# A minibinder against a pectinesterase inhibitor domain

The target was a pectinesterase inhibitor domain-containing protein from the IRL clade.

Target sequence: MAASTYLSLSFVKMVAIEKTTKAQEYVKQMMNQYPSSQPIKLCATEKYDTLINQLKGVLIEDPDIIDMKAKYAADALDECETALAGEKIVNVSSIYTLNNNMMLLADIVRITASNI

Starting binder sequence: MSFEELLDDAEDFIENNDIPSNIKLAVRLLVAFLRLTSESEDTSEDKASLREIKRELKEIDREQRRRRR

This is the structural model for those sequences.
């Protein structure tokens, strides 16, 4: 495996983790504004922690294991969005947008790792 | 180094090195995503471009699954 290929995965992971961490900070700011919203709290803490941990854990390994980690990340975002559907007062459209963008980043990381 | 220079350098890196074509495409899609999301406004053109990136990722994914079979 060429060093340039390995560096490509490292770059993609670094960018995805940085952007996802900043997105988590945004959702945490919303959690602080709306502290009674359990859906926002769930997304900001548990689900974005899971997403970041799965991104950090993507390695060059058996593609089935890479796919399993990607499923855990996707499930975390799905659970966040299921909870947000119960939020009837706070406008959470920005969190849906961030989730969409973070899922795209997670897909890029998965595909990069799977093609090494 | 500016953010735009970083993106240009990433594209130069993947073009000037022996990197599998699917990985080059994934990095190009990442760079495209970063350029679109670094702008201060969401436009209909930006949303259409993000949908195209998602479509291209689905094509890579479909091709990868065919190779596993």
């Amino acid at each position: 495996m060429a060093a340039s290929t390995y560096l490509s995965l490292s770059f993609v992971k670094m960018v995805a983790i940085e952007k996802t961490t900043k997105a988590q900070e945004y959702v945490k700011q919303m959690m602080n504004q709306y502290p009674s919203s359990q859906p926002i709290k769930l997304c900001a803490t548990e689900k974005y922690d899971t997403l970041i941990n799965q991104l950090k854990g993507v390695l060059i390994e058996d593609p089935d294991i890479i796919d399993m980690k990607a499923k855990y990340a996707a499930d975390a975002l799905d659970e966040c969005e299921t909870a947000l559907a119960g939020e009837k007062i706070v406008n959470v459209s920005s969190i849906y947008t961030l989730n969409n963008n973070m899922m795209l980043l997670a897909d890029i990381v998965r595909i990069t790792a799977s093609n090494i | 180094m500016s953010f735009e220079e970083l993106l240009d350098d990433a594209e130069d890196f993947i073009e000037n090195n022996d990197i599998p074509s699917n990985i080059k495409l994934a990095v190009r899609l990442l760079v495209a995503f970063l350029r679109l999301t670094s702008e201060s406004e969401d436009t209909s053109e930006d949303k259409a471009s993000l949908r195209e990136i998602k479509r291209e990722l689905k094509e890579i994914d479909r091709e990868q699954r065919r190779r596993r079979r």

All structures and binding outcomes described here were predicted by computation, and none was measured.

## Helices 2 and 3 around target Leu104

The first candidate, Leu57→Tyr/Ile60→Ala in the binder's helix 3, ranked lower than the starting design, which remained the parent, the best design so far. Leu57 had packed against target Leu104, Ile108 and Ile111, and Ile60 against target Ile111. The mutant could not be placed reliably on the target. A bulky phenol may have crowded this aliphatic surface, or alanine may have left it uncovered.

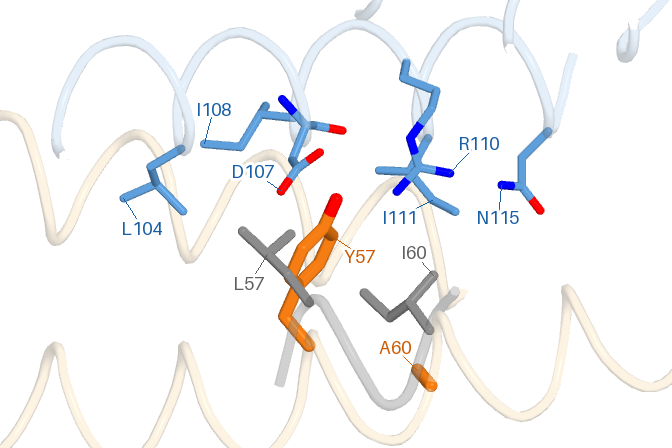
Leu57→Tyr/Ile60→Ala, with old side chains in gray, new ones in orange and target residues, including Leu104, Ile108 and Ile111, in blue. Only one of the repeated predictions is pictured each time, with dashes for its possible hydrogen bonds; the text follows the consensus of the predictions, so the two can differ.

Phe33→Ser, in helix 2, was predicted to be damaging. The ring had lain against target Asn101, Leu104 and Leu105, and without it no dependable binding arrangement emerged. A small hydroxyl side chain was presumably poor cover for the leucines.

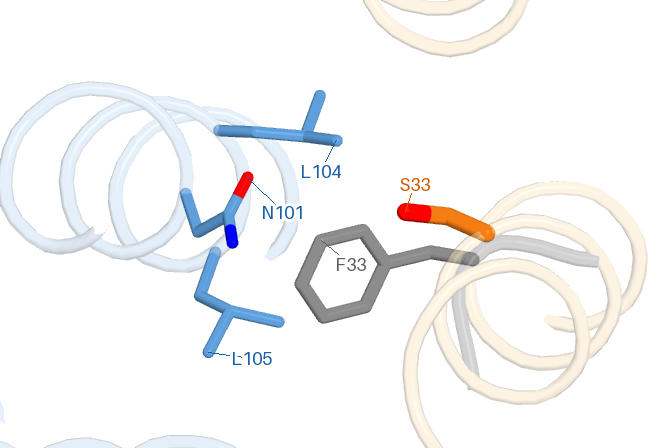
Phe33→Ser with target Asn101, Leu104 and Leu105.

Leu57→Ala came out behind in the prediction. The binder's placement became uncertain, and here a single mutation was responsible. A methyl group was probably too short to span target Leu104, Ile108 and Ile111 as leucine had.

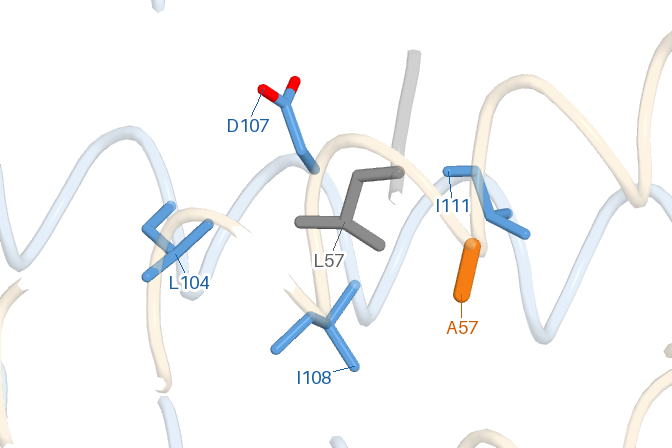
Leu57→Ala, laid onto the parent's pose, with target Leu104, Asp107, Ile108 and Ile111.

## Helix 1 and the following loop

The calculation disfavored Ile14→Ser in helix 1. Ile14 had only grazed target Ser8, yet the mutant had no well-defined position on the target. So slight a contact did not explain the result, although serine may have made the binder's own helix less stable.

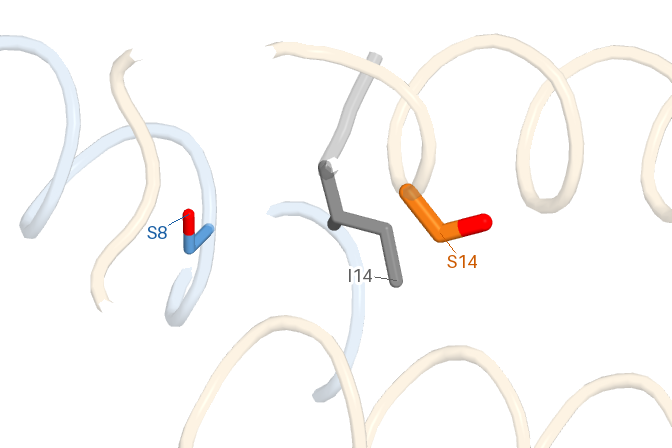
Ile14→Ser with target Ser8.

Ile19→Phe, in the loop after helix 1, ranked lower than the parent. Isoleucine had rested on target Ser4, and the model gave no trustworthy placement with phenylalanine. The larger, flat ring may have fitted this site poorly.

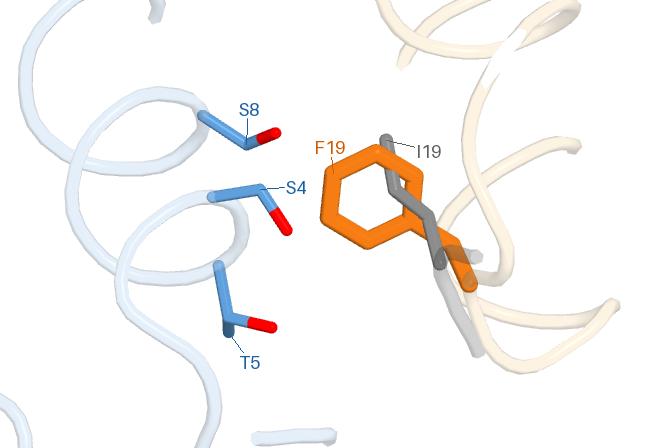
Ile19→Phe with target Ser4, Thr5 and Ser8.

With Ile19→Ala, the modelled interface deteriorated. The side chain that had met target Ser4 was cut back, and the binding geometry was again unresolved. Together, the larger and smaller replacements suggested a preference for isoleucine's intermediate size or branched shape.

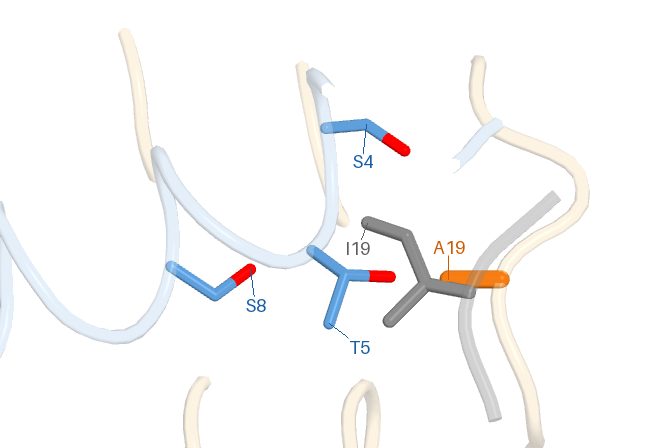
Ile19→Ala with target Ser4, Thr5 and Ser8.

Leu6→Phe, in helix 1, was predicted to be advantageous, and this candidate became the parent. Leucine had made no consistent contact, whereas phenylalanine reached target Phe11, on which binder Ala10 and Leu30 already packed. Adding a ring to this cluster probably buried more nonpolar surface.

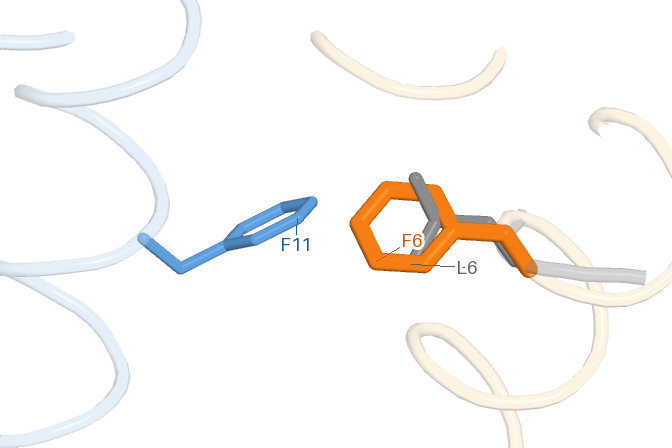
Leu6→Phe with target Phe11.

## The binder's loops and neighboring helices

Ser38→Gly/Thr43→Pro, in the loop between helices 2 and 3, ranked higher and was carried forward. Neither original residue had engaged the target steadily. Gly38 now formed a backbone hydrogen bond to target Lys19, and Pro43 lay against target Ser94 and Thr97. Farther away, the backbone of binder Asp18 gained a hydrogen bond to target Ser4. Glycine permits unusual backbone angles and proline restricts them, so either or both may have shaped the loop to suit the target.

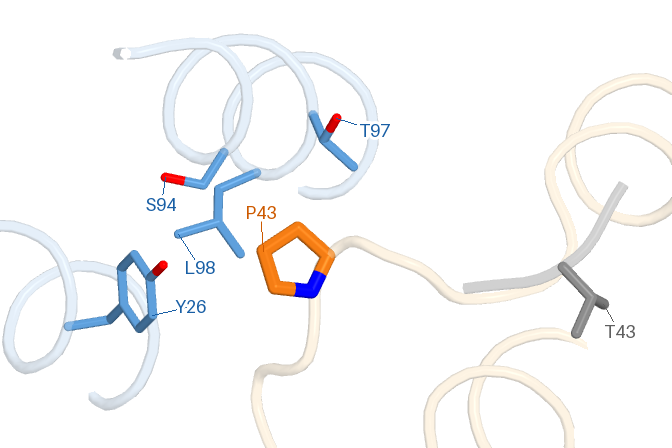
Thr43→Pro, with the old binder laid onto the new pose, beside target Tyr26, Ser94, Thr97 and Leu98.

Asp8→Asn/Ser40→Asp came out ahead in the prediction and became the next parent. Binder position 8, in helix 1, still had no stable contact, and loop position 40 still only brushed target Lys19. The contacts thus offered no explanation, though moving a negative charge closer to that lysine might have helped electrostatically.

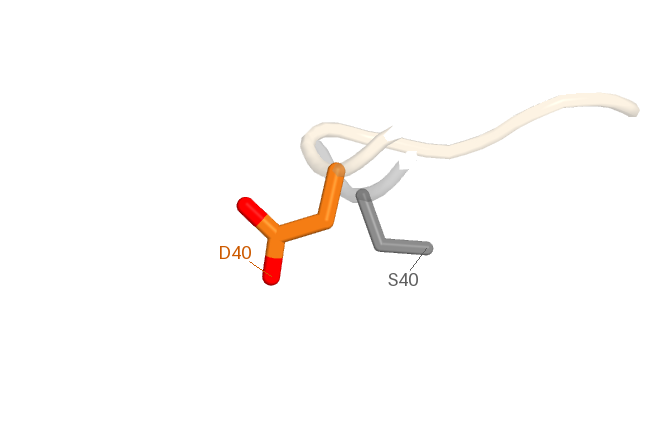
Ser40→Asp, with no target residue close enough to be drawn.

Pro20→Thr/Leu30→Phe was strongly disfavored by the calculation. In the first loop, Pro20 had packed against target Thr5, while threonine merely skimmed target Asn115. In helix 2, Leu30 had sat among target Phe11, Val12, Val15 and Ile108; phenylalanine lost Phe11 and picked up Leu105. Binder Ala10, Phe13 and Asn17 also parted from target Phe11, Leu7 and Ser4, respectively. The helix 1 side of the interface appeared to have loosened, through either the added bulk or the altered loop.

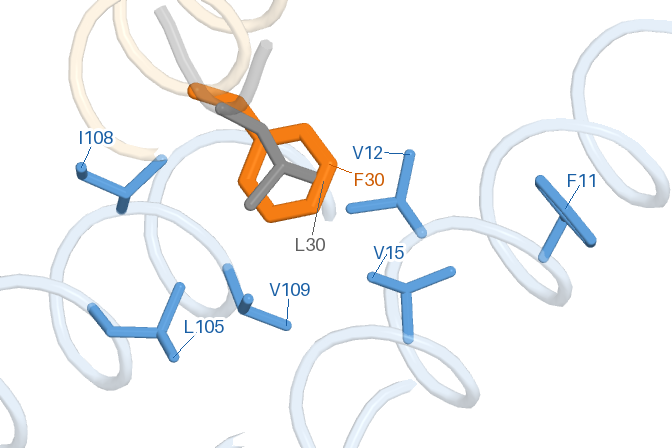
Leu30→Phe with target Phe11, Val12, Val15, Leu105 and Ile108.

The modelled interface improved with Glu41→Ile, a mutation in the second loop that was retained. Glutamate had formed a salt bridge with target Lys19 and lain against Lys22, Ala23 and Leu98. Isoleucine gave up the bridge, kept the packing and added target Tyr26. Binder Thr37 also lost its hydrogen bond to target Lys19, and binder Leu57 exchanged target Leu104 for Asp107. The site around position 41 seemed to reward nonpolar packing over charge pairing, perhaps because stripping water from a carboxylate is costly.

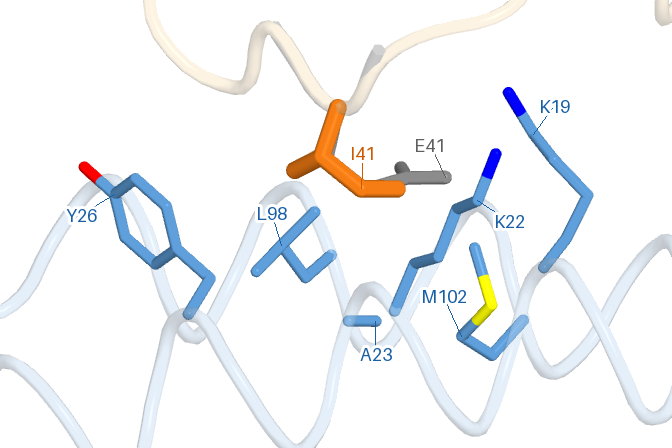
Glu41→Ile with target Lys19, Lys22, Ala23, Tyr26 and Leu98.

Ile41→Gln ranked lower than this new parent. Glutamine hydrogen-bonded to target Lys19 and packed against Lys19, Lys22 and Ala23, but lost Tyr26 and Leu98. Binder Leu57 returned from target Asp107 to Leu104. As with glutamate, a polar link to the lysine was apparently worth less than isoleucine's hydrophobic fit.

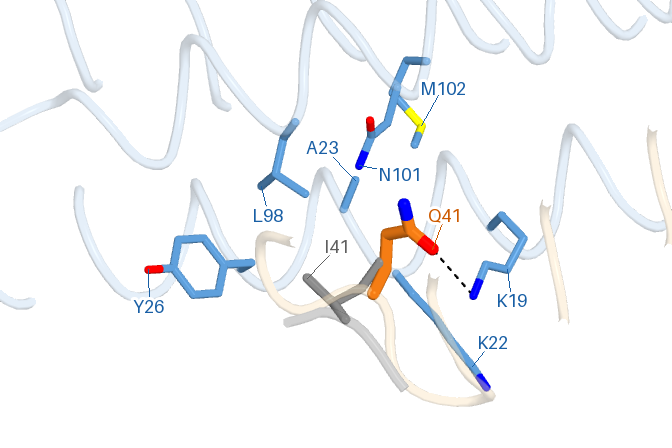
Ile41→Gln with target Lys19, Lys22, Ala23, Tyr26 and Leu98.

## The central helical face and its rim

Leu50→Ala/Lys54→Phe, in helix 3, came out far behind in the prediction. Both original side chains had covered target Leu104, and Lys54 had also hydrogen-bonded to target Asn100. Alanine scarcely reached Leu104, while phenylalanine kept that contact but could not supply the bond. Binder Ile41 lost target Ala23 and Tyr26, and new hydrogen bonds elsewhere evidently did not compensate. The cost could have come from either mutation or both.

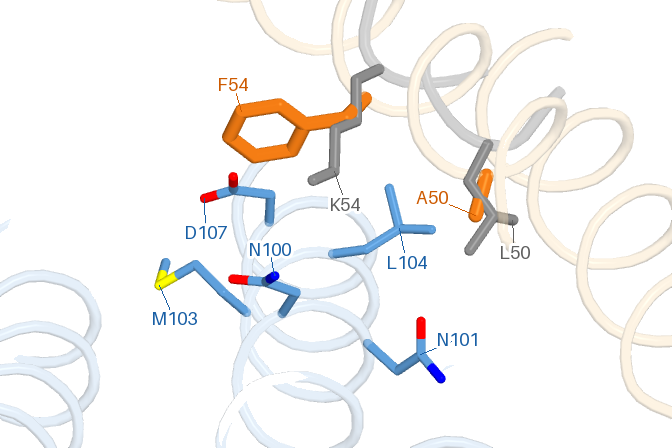
Leu50→Ala/Lys54→Phe with target Asn100, Asn101 and Leu104.

Leu30→Trp/Pro43→Asn was predicted to be severely damaging. Of leucine's target partners, Trp30 retained only Phe11, and Asn43 lost the contacts that proline by then made with target Tyr26, Ser94, Thr97 and Leu98. The whole binder shifted, taking its Phe6 and Ala10 off target Phe11. As with phenylalanine, an aromatic residue at position 30 may have been too large, but neither ring was tested alone.

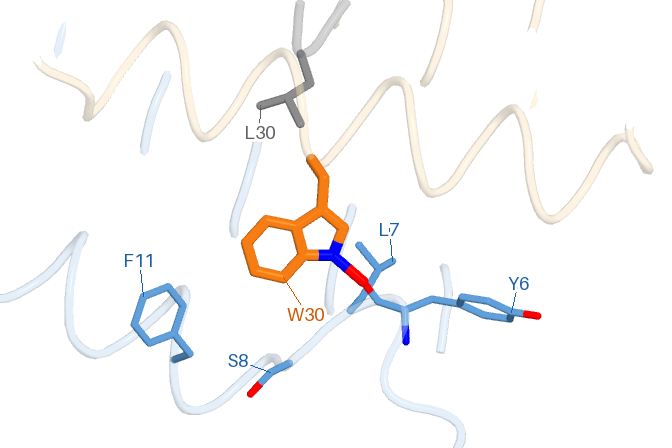
Leu30→Trp, with the old binder laid onto the new pose, beside target Tyr6, Leu7, Ser8 and Phe11.

Asp18→Ser/Pro20→Ser, in the first loop, ranked lower. Position 18 kept its hydrogen bond to target Ser4, as a backbone interaction can when the side chain changes. Ser20 lost proline's packing against target Thr5 and made only glancing contact with target Asn115. The resemblance to Thr20 pointed to the missing proline as a cause, without isolating it.

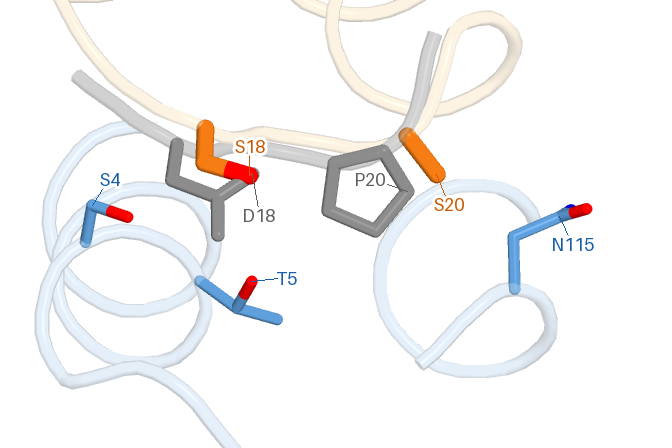
Asp18→Ser/Pro20→Ser with target Ser4, Thr5 and Asn115.

The calculation favored Ala26→Leu/Lys47→Gln, and both mutations passed into the parent. In helix 2, Ala26 had hardly reached target Ile108 and Thr112, whereas leucine packed against Ile111, Thr112 and Asn115. In helix 3, Gln47 hydrogen-bonded to target Asn101, where lysine had lacked a steady partner. Target Lys19 regained its bond to binder Thr37 and exchanged packing with binder Leu34 for Ile41, while binder Leu30 and Ile60 lost target Ile108 and Ile111, respectively. Filling a gap and pairing amides were both plausible sources of the gain.

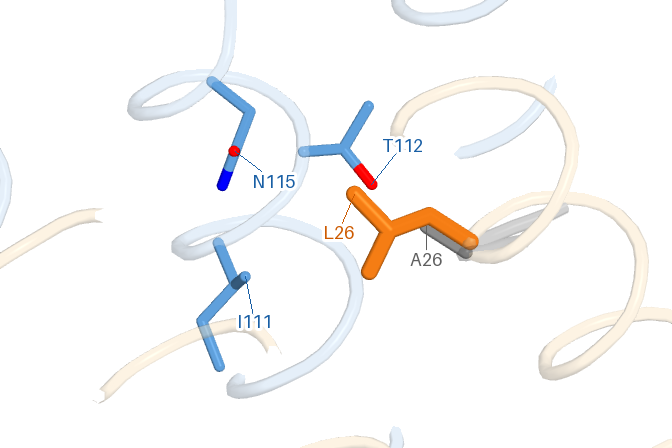
Ala26→Leu with target Ile111, Thr112 and Asn115.

With Asn22→Leu/Leu29→Phe, both in helix 2, the modelled interface deteriorated sharply. Asn22 had packed against target Asn115 and hydrogen-bonded to it, while Leu29 had just touched target Ile108. No reliable complex was obtained for the mutant. Leucine's side chain could not replace the hydrogen bond, and the ring at position 29 may have caused crowding, but these effects were not separated.

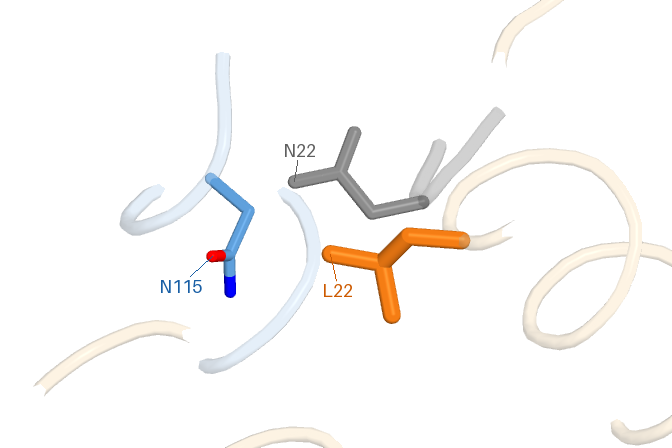
Asn22→Leu with target Asn115.

Ile41→Tyr/Gln47→Val came out behind the parent in the prediction. Ile41 had nestled among target Lys19, Lys22, Ala23, Tyr26 and Leu98, of which tyrosine kept only Leu98. Val47 lost the hydrogen bond to target Asn101 and found no lasting contact. Either loss could have accounted for the outcome, despite renewed packing of binder Leu34 against target Lys19.

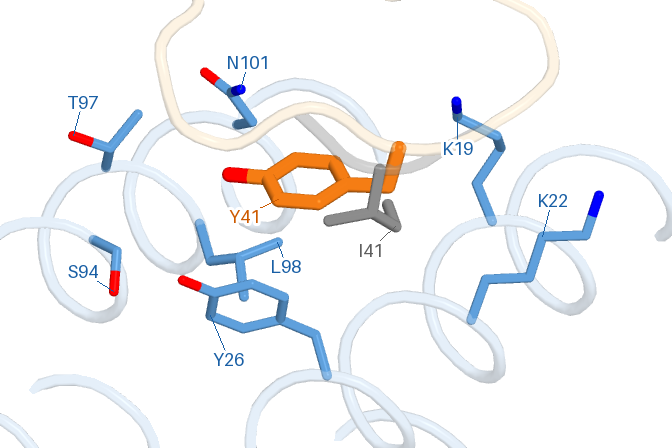
Ile41→Tyr with target Lys19, Lys22, Tyr26 and Leu98.

## The interface as a whole

The best design overall carried Leu6→Phe/Asp8→Asn/Ala26→Leu/Ser38→Gly/Ser40→Asp/Glu41→Ile/Thr43→Pro/Lys47→Gln. It ranked far higher than the starting design, and its interface was predicted with confidence.

Final binder sequence: MSFEEFLNDAEDFIENNDIPSNIKLLVRLLVAFLRLTGEDIDPSEDQASLREIKRELKEIDREQRRRRR

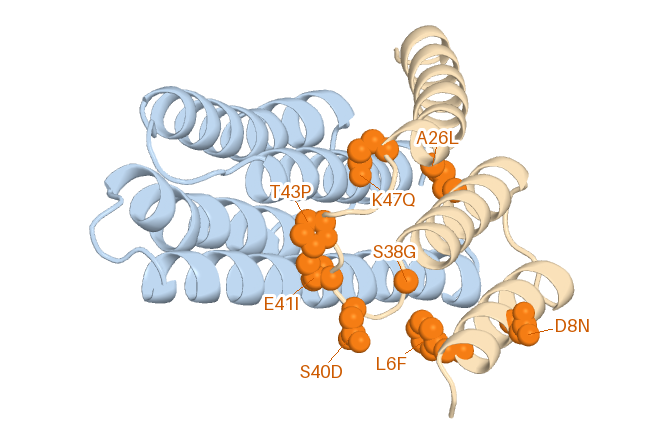
The final complex, with the target in pale blue, the binder in pale orange and side chains that differ from the start as orange spheres.

Against this target, the predictions favored a closely fitted hydrophobic face. Single mutations supported aromatic binder residues at position 6, against target Phe11, and position 33, over target Leu104 and Leu105. They also supported branched aliphatic residues in the binder: Leu57 on target Ile108 and Ile111, Ile19 by target Ser4, and Ile41 among target Ala23, Tyr26 and Leu98.

Paired mutations gave less direct support to binder leucines at 26, 30 and 50, and to Pro20, Gly38 and Pro43 in the loops. They likewise suggested matching amide with amide, binder Asn22 with target Asn115 and binder Gln47 with target Asn101.

The calculation disfavored small side chains at binder positions 14, 19, 33 and 57, phenylalanine at 19, and glutamate or glutamine at 41, even though both bonded to target Lys19. Candidates with new rings at 29, 30, 41, 54 or 57 also ranked lower, although each carried a second mutation. Added bulk fared best in the predictions at positions 6 and 26, where it appeared to reach uncovered target surface while leaving most neighboring contacts in place.